The target is the DNA recombination and repair protein Rad51-like C-terminal domain-containing protein from Anaerolinea thermolimosa.

Target sequence: MNLAPYLDASTLVVFCGTQAVTHVANRLVAWLALRGPLGVIDAGNRLQPYRLAHFLREHTPQAEVFAQHIHLRRAFTAHQVVAALETTPALSTPLVVLDLLATFYDETLPLPQARVLLQRSLAHLERLRQTTPLFITVRPPSRPSRRDFLEAIYRSATVVFLDPEPSSALSQPHLL

Starting minibinder sequence: MISEEKILELALKLLKDYGEPLKKLGISLELFFQKEESAEKIKKYFKEKGFPADVVVDNEEEE

Structure prediction before any mutation:
């Protein structure tokens, strides 16, 4: 998979699945860090520094030089996801949002409030995509009550990449 | 809804688990809190451990 065409356009690239939020997420961040500065909003504890370092070292002995391109923000709640998006300026440096919907799937967050926060998040994603290459990983909810959140992300996406066959996801050399 | 106390606990665990590799890789880290006292506890932890991280106080109830 060649993602370079999506770096210069008004795009919102979505990766959806269990492999997307685990293995693809860290390879994607590494690939972008090798190319230049990026922001990462981690909503699901998906950035794994040891795995990230491994992927960087596949391409360079100077992983630390490129890892310094990463500005990581960790969001523990849906409110913090909105805050992180809201405070992101519309720049040309890429933004990665890891496991975007994880905090919206939290059943202790009442559904009407989750819907309002998601709509605010989508509005900021639309604002940002006009100048910022956006890369988002998500997973389906474990329960059907919040499936419409995933569908809203799909409707906003320029392109959606679904989890490949499990062995294929780990052996996609064109992704990095 | 996760309480501010739980957010602080999760943030400290993140730093315990990943603070050293984040520091070695030079990855800047930003965290969010609603209360200044929670932010000050994390800032103190950053200073004591030498982690390259920032803390943002965000009062969501005012929005």
């Amino acid at each position: 998979m060649n993602l370079a065409p999506y770096l210069d356009a008004s795009t919102l690239v979505v990766f959806c699945g269990t492999q997307a939020v685990t293995h693809v997420a860290n390879r994607l961040v590494a690939w972008l860090a090798l190319r230049g500065p990026l922001g990462v909003i981690d909503a699901g504890n998906r950035l794994q520094p040891y795995r990230l370092a491994h992927f960087l070292r596949e391409h360079t002995p100077q992983a630390e030089v490129f890892a310094q391109h990463i500005h990581l923000r960790r969001a523990f709640t849906a409110h913090q996801v909105v805050a992180a998006l809201e405070t992101t300026p519309a720049l040309s440096t890429p933004l990665v949002v890891l496991d975007l919907l994880a905090t919206f799937y939290d059943e202790t967050l009442p559904l009407p409030q989750a819907r309002v926060l998601l709509q605010r998040s989508l509005a900021h994603l639309e604002r940002l995509r006009q100048t910022t290459p956006l890369f988002i990983t998500v997973r389906p909810p474990s329960r059907p009550s919040r499936r419409d959140f995933l569908e809203a992300i799909y409707r906003s996406a320029t392109v959606v990449f679904l989890d490949p066959e499990p062995s294929s996801a780990l052996s996609q050399p064109h992704l990095l | 809804m996760i309480s501010e106390e739980k957010i602080l606990e999760l943030a400290l665990k993140l730093l315990k688990d990943y603070g050293e590799p984040l520091k070695k890789l030079g990855i800047s880290l930003e965290l969010f809190f609603q209360k200044e006292e929670s932010a000050e506890k994390i800032k103190k932890y950053f200073k004591e451990k030498g982690f390259p991280a920032d803390v943002v106080v965000d009062n969501e109830e005012e929005e």

All structures and binding outcomes described here are computed predictions, not measurements.

What happens when L25R puts an arginine into the binder's first helix?

Result: The calculation strongly disfavors it. The leucine nestles against target P49, A53 and A67, whereas arginine keeps only A53 and brings its positive charge near target R57. Lost nonpolar contact and charge repulsion probably both contribute. The starting sequence remains the working design.

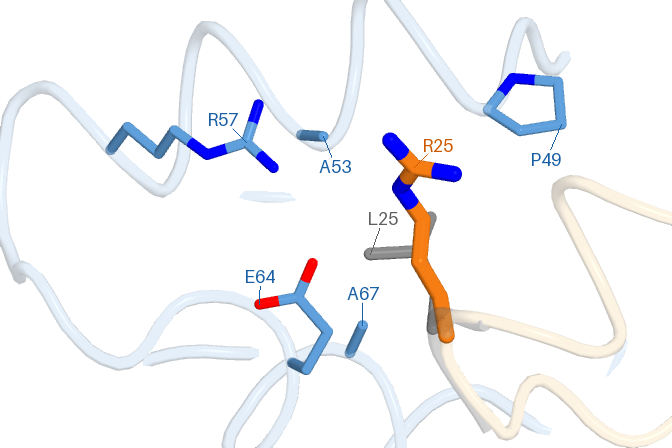
L25R near target P49, A53, R57 and A67, with the old side chain gray, the new one orange and target residues blue. These views use one predicted model apiece and draw its polar contacts as dashes; the description keeps to bonds found in a majority of the models.

How does E60N, which removes a negative charge from the binder's tail, compare?

Result: The calculation is about indifferent, and the mutation is not kept. Glutamate only grazes target H79 and R120, and asparagine only grazes A83, so there seems to be little at stake here in the current pose.

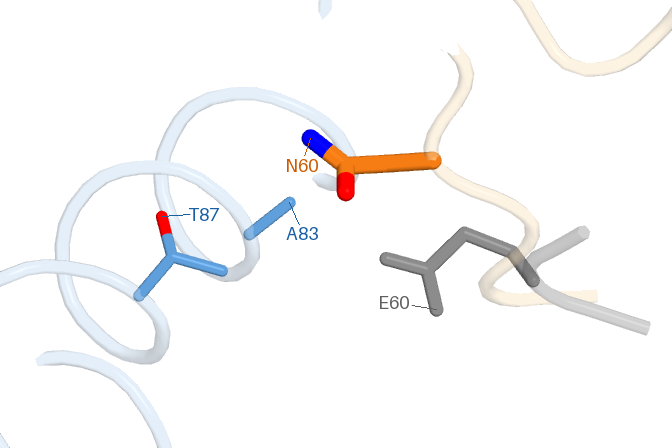
E60N near target A83 and T87, with the old binder superimposed on the new pose.

What about E30F, an aromatic ring on the binder's first strand?

Result: This mutation is heavily disfavored. The backbone still pairs with target L72 and R74, but the side chain now leans on target H71 instead of hydrogen bonding to it, and binder M1, S28 and F32 each lose some contact. A polar, acidic residue plausibly suits the surface formed by target H71 and R73 better.

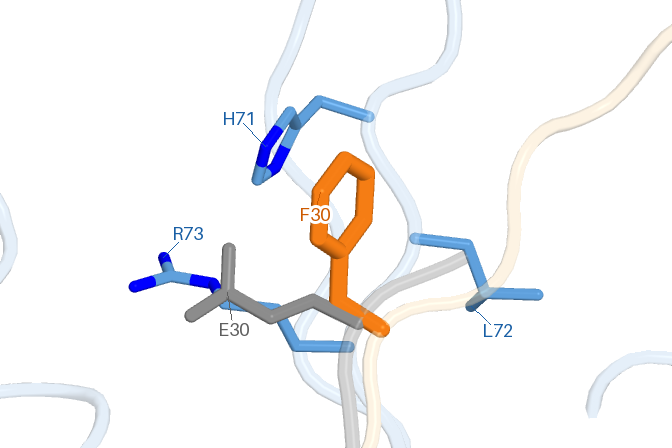
E30F beside target H71, L72 and R73.

How do I2A in the opening loop, A11N in the first helix and L29M in the first strand fare together?

Result: The calculation disfavors them by a wide margin. The original residues touch target T77, F76 and L72, respectively. The variant cannot be placed reliably on the target, so its contacts offer no explanation and no single mutation can be blamed.

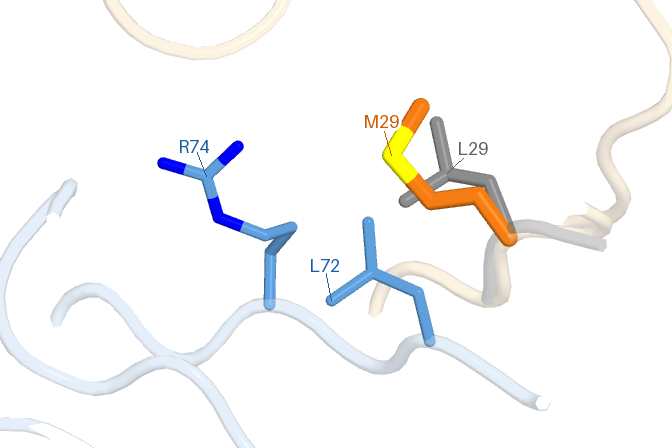
L29M with target L72 and R74.

Suppose the helix takes A11V and L22A while the tail takes E60R: what follows?

Result: The combination is strongly disfavored. In the working design, A11 meets target F76, L22 rests against target P49 and L72, and E60 is peripheral. Shortening L22 could leave a hydrophobic gap, but the variant's position is too uncertain to confirm this.

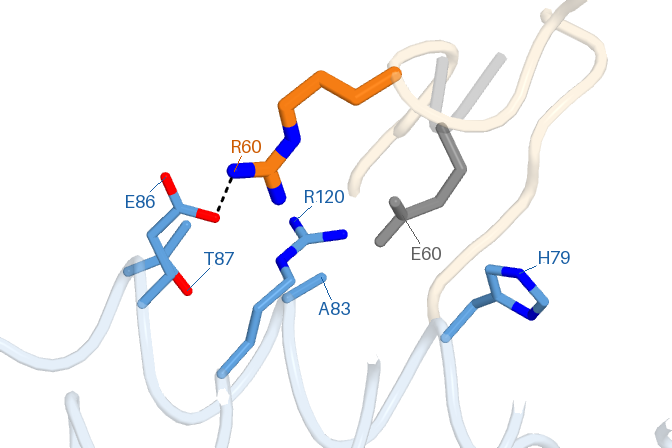
E60R with target H79, A83, E86 and R120.

What comes of enlarging loop and strand residues with G26T, I27F and F32Y?

Result: This trial falls far behind the working design. Before the change, G26 brushes target Q68, I27 fits against target A67, I70 and L72, and F32 lies among target R73, Q80, A83 and A84. Crowding is conceivable, though no dependable complex emerges to show it.

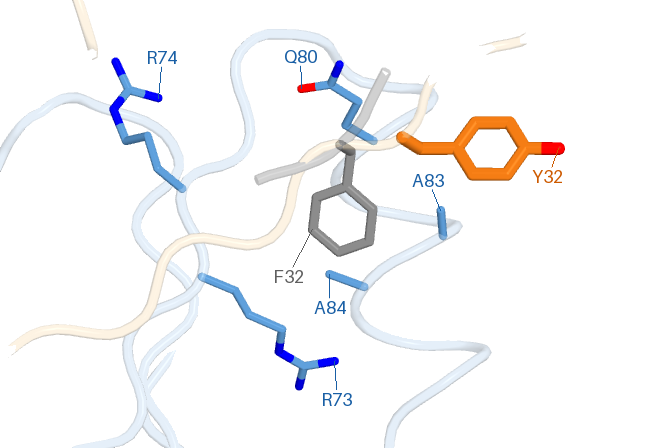
F32Y among target R73, Q80, A83 and A84, with the variant superimposed on the earlier design's pose.

Where does L14D in the helix, joined by E60Q and E63N in the tail, leave the design?

Result: It is greatly disfavored by the calculation. Aspartate forms a salt bridge with target R74 in place of leucine's packing, while neither new tail residue holds a steady contact. Binder I7 also loses target T77, and binder F32 loses target A83. L14D is a reasonable suspect, and a new salt bridge evidently guarantees nothing.

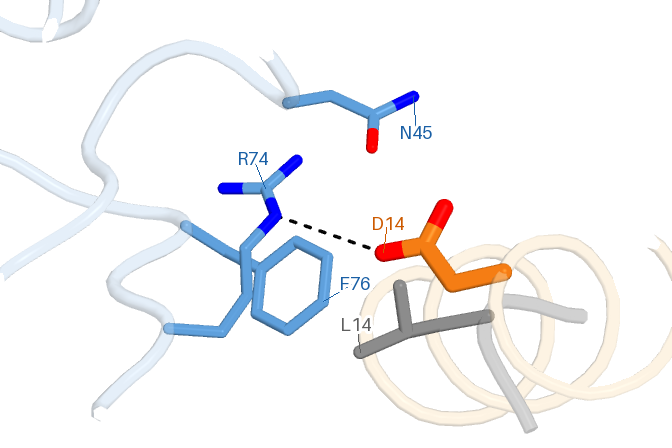
L14D near target N45, R74 and F76.

What is the effect of the conservative mutations I7M and Y18F in the helix and E30Q in the strand?

Result: The calculation strongly disfavors the set. Methionine only skims target F76 and T77, where isoleucine sits snugly. Binder F18 keeps target P49 but loses Y50 and, lacking a hydroxyl, the hydrogen bond to Q48. Binder Q30 keeps the strand pairing but not the bond to target H71. These losses may add up, but their shares are unknown.

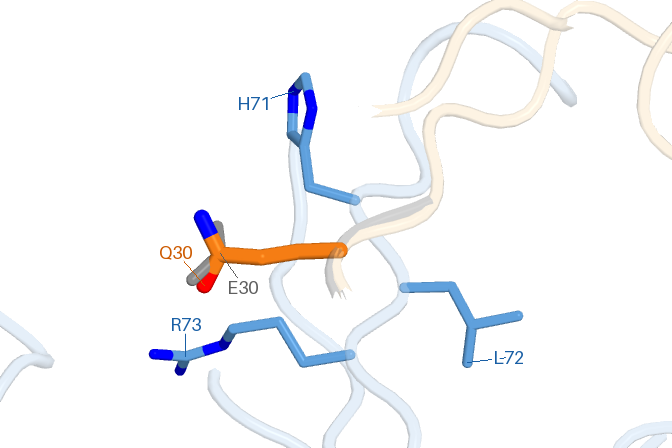
E30Q beside target H71, L72 and R73.

What if I27G removes the side chain in the loop between helix and strand?

Result: The mutation is sharply disfavored. Isoleucine covers target A67, I70 and L72, and with glycine the binder has no trustworthy placement. The likely cost is a lost hydrophobic anchor, perhaps compounded by a more flexible loop.

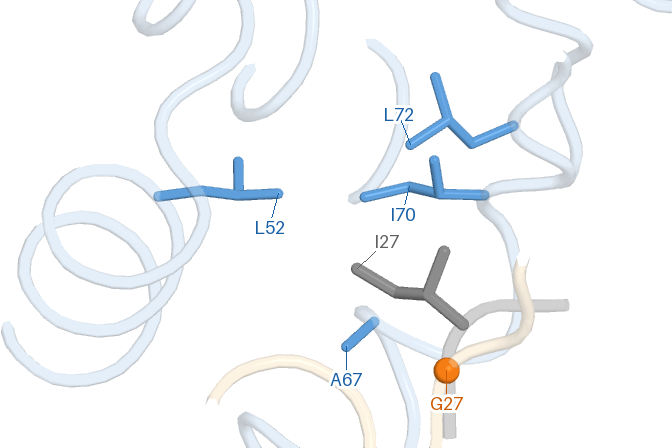
I27G with target L52, A67, I70 and L72.

How does the design respond to P21F in the helix plus E30V and F32W in the strand?

Result: Together they are heavily disfavored. The original proline touches target P49 and Y50, while E30 and F32 engage the target's H71 to R74 strand and the helix bearing Q80. The variant's arrangement is unreliable, leaving the cause open, although replacing E30 has already proved costly alone.

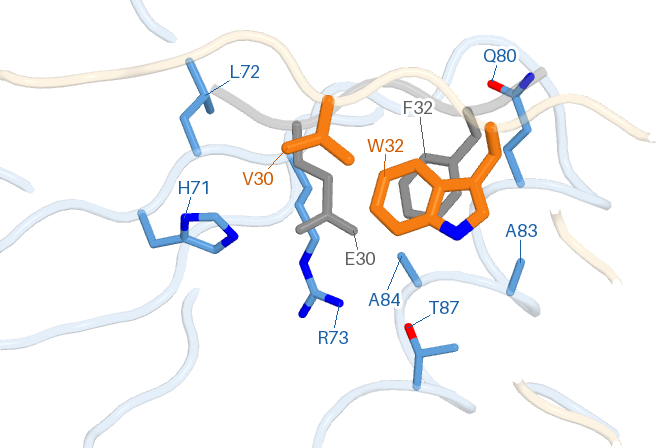
F32W and E30V near target H71, R73, Q80 and A84, with the variant superimposed on the earlier design's pose.

And what does F32L do by itself?

Result: The calculation disfavors it. Leucine retains target A84 and the backbone hydrogen bond to Q80, but gives up R73 and A83, and neighboring binder L31 loses target R74. The broad phenyl ring appears better able to span the target's strand and helix.

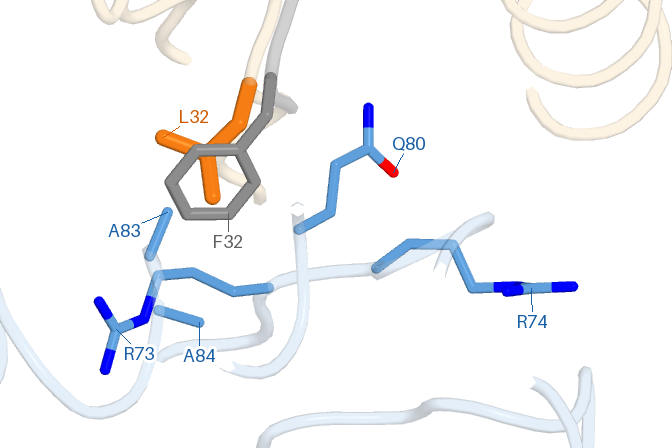
F32L among target R73, Q80, A83 and A84.

What happens when L14A trims a helix side chain to a methyl group?

Result: It is disfavored by a large margin. Leucine lies against target R74, which alanine hardly reaches. Taken with the aspartate variant, this suggests that the position needs nonpolar bulk, for which arginine's long hydrocarbon stem can be a good partner.

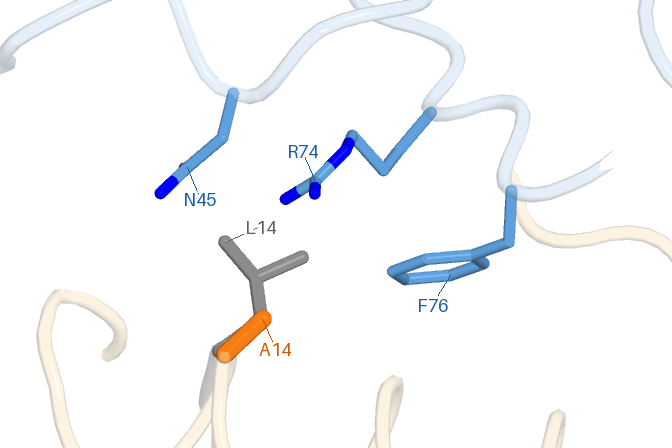
L14A near target N45, R74 and F76.

How do M1G at the binder's amino terminus and P21K and K24E in the helix compare?

Result: The calculation favors them, and all three enter the working design. Glycine gives up methionine's contacts with target H79 and L109 but preserves backbone hydrogen bonding to T108. Binder K21 still covers target P49 and Y50, despite approaching the positive R57. Where K24 merely brushes target E64, E24 forms a salt bridge with target R57, and binder L25 gains a backbone hydrogen bond to target Q68. The salt bridge is an appealing explanation, but the trial does not isolate it.

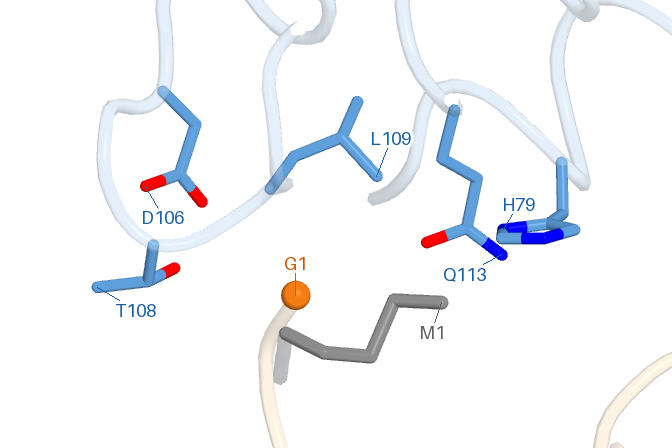
M1G with target H79, T108 and L109.

From this design, what do A11V and L25F in the helix and E60R in the tail bring?

Result: They are disfavored and set aside. Valine touches target F76 just as alanine does. Binder F25 reaches target R57, A63 and E64 but loses P49 and the backbone bond to Q68. Position 60 trades a salt bridge with target R120 for one with E86. Since L25R also loses target P49, leucine's particular fit may matter, though the other mutations could contribute.

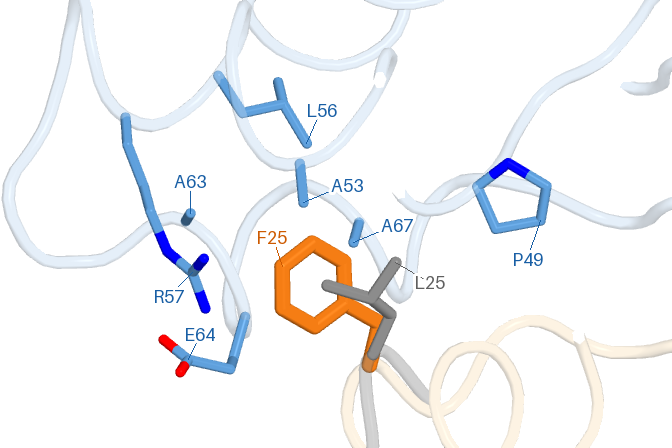
L25F among target P49, A53, R57, E64 and A67.

What about D17N, which turns an acid on the helix into an amide?

Result: It is neither favored nor disfavored to any clear degree, so D17 stays. Both residues make only glancing contact with target Y50, and the charge here seems to matter little.

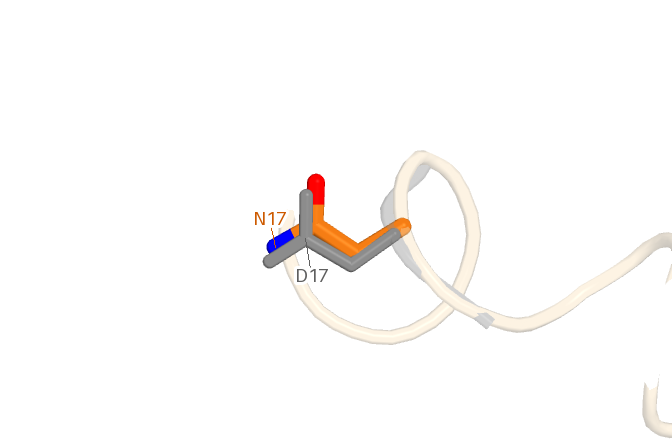
D17N, with no target residue close enough to be drawn.

What follows when D58V puts a branched, nonpolar residue on the binder's second strand?

Result: The mutation is favored by the calculation and joins the working design. Aspartate scarcely meets target A83, whereas valine settles against H79, Q80 and A83, probably because it can be buried there without stripping water from a charge. Binder I2 and L31 gain target F76, and binder F32 gains a backbone bond to target R74. In exchange, binder I2 and I7 leave target T77, and binder A11 leaves target F76.

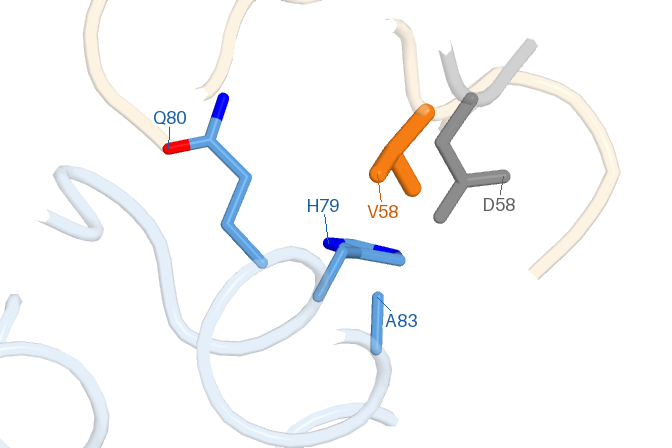
D58V with target H79, Q80 and A83.

How does Y18K in the helix fare alongside S28P and F33A in the first strand?

Result: The calculation finds them about level with the working design, and they are not carried forward. Lysine keeps target P49 and exchanges tyrosine's contacts with Q48 and Y50 for hydrogen bonds to N45 and the L47 backbone. Proline, which has no backbone amide hydrogen, stays paired with target L72 but not I70. Position 33 grazes target Q80 either way. Gains and losses may be cancelling.

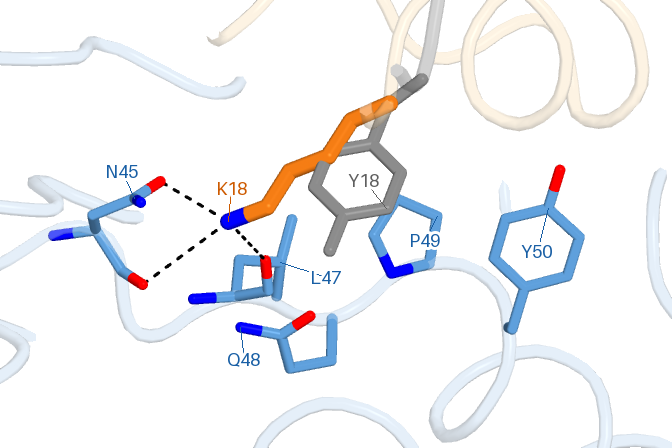
Y18K near target N45, L47, Q48, P49 and Y50.

What does I2L, a change of branching in the opening loop, do?

Result: The calculation disfavors it, and I2 stays. Leucine adds target T77 to isoleucine's contact with F76, and binder A11 regains F76 too. However, binder G1 loses its bond to the backbone of target T108, and binder V58 loses target H79. Those losses may outweigh the local gain.

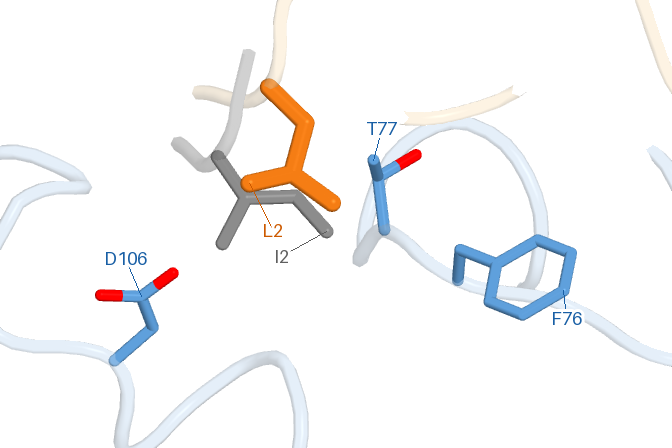
I2L with target F76, T77 and D106.

The best design overall carries M1G, P21K, K24E and D58V. The calculation strongly favors it over the start and models its interface with confidence.

Final sequence: GISEEKILELALKLLKDYGEKLKELGISLELFFQKEESAEKIKKYFKEKGFPADVVVVNEEEE

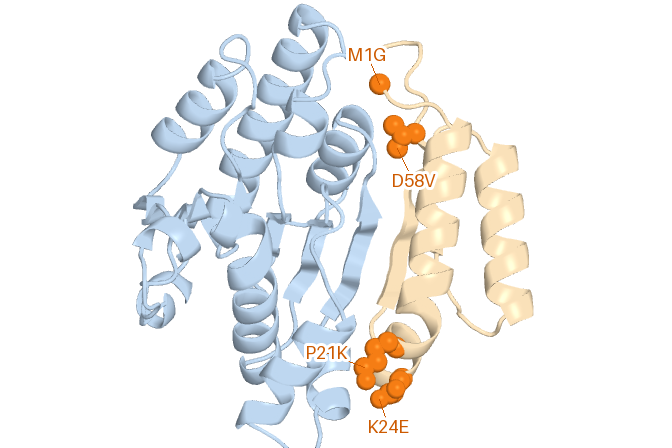
The whole final complex, with the target pale blue, the binder pale orange and side chains that differ from the start as orange spheres.

So what does this target want from a binder? The predictions favor a strand, binder positions 28 to 32, whose backbone pairs with target I70, L72 and R74. On it they prefer glutamate at 30, which ends up in a salt bridge with target R73, and phenylalanine at 32, reaching to target Q80 and A84. Around it they favor aliphatic side chains: binder L14 on target R74, L25 on target P49, A53 and A67, I27 on target A67 and I70, and V58 on target H79, Q80 and A83. Binder I2, I7, L10 and L31 gather around target F76, while Y18 and K21 cover target P49 and Y50. An acid at binder position 24 facing target R57 belongs to a favored combination, though it is untested alone.

The predictions argue against shrinking binder positions 14, 27 or 32, placing arginine at 25 or phenylalanine at 30, and swapping isoleucine for leucine at 2. They favor keeping the existing nonpolar fit and extending it onto the target helix that carries H79, Q80 and A83.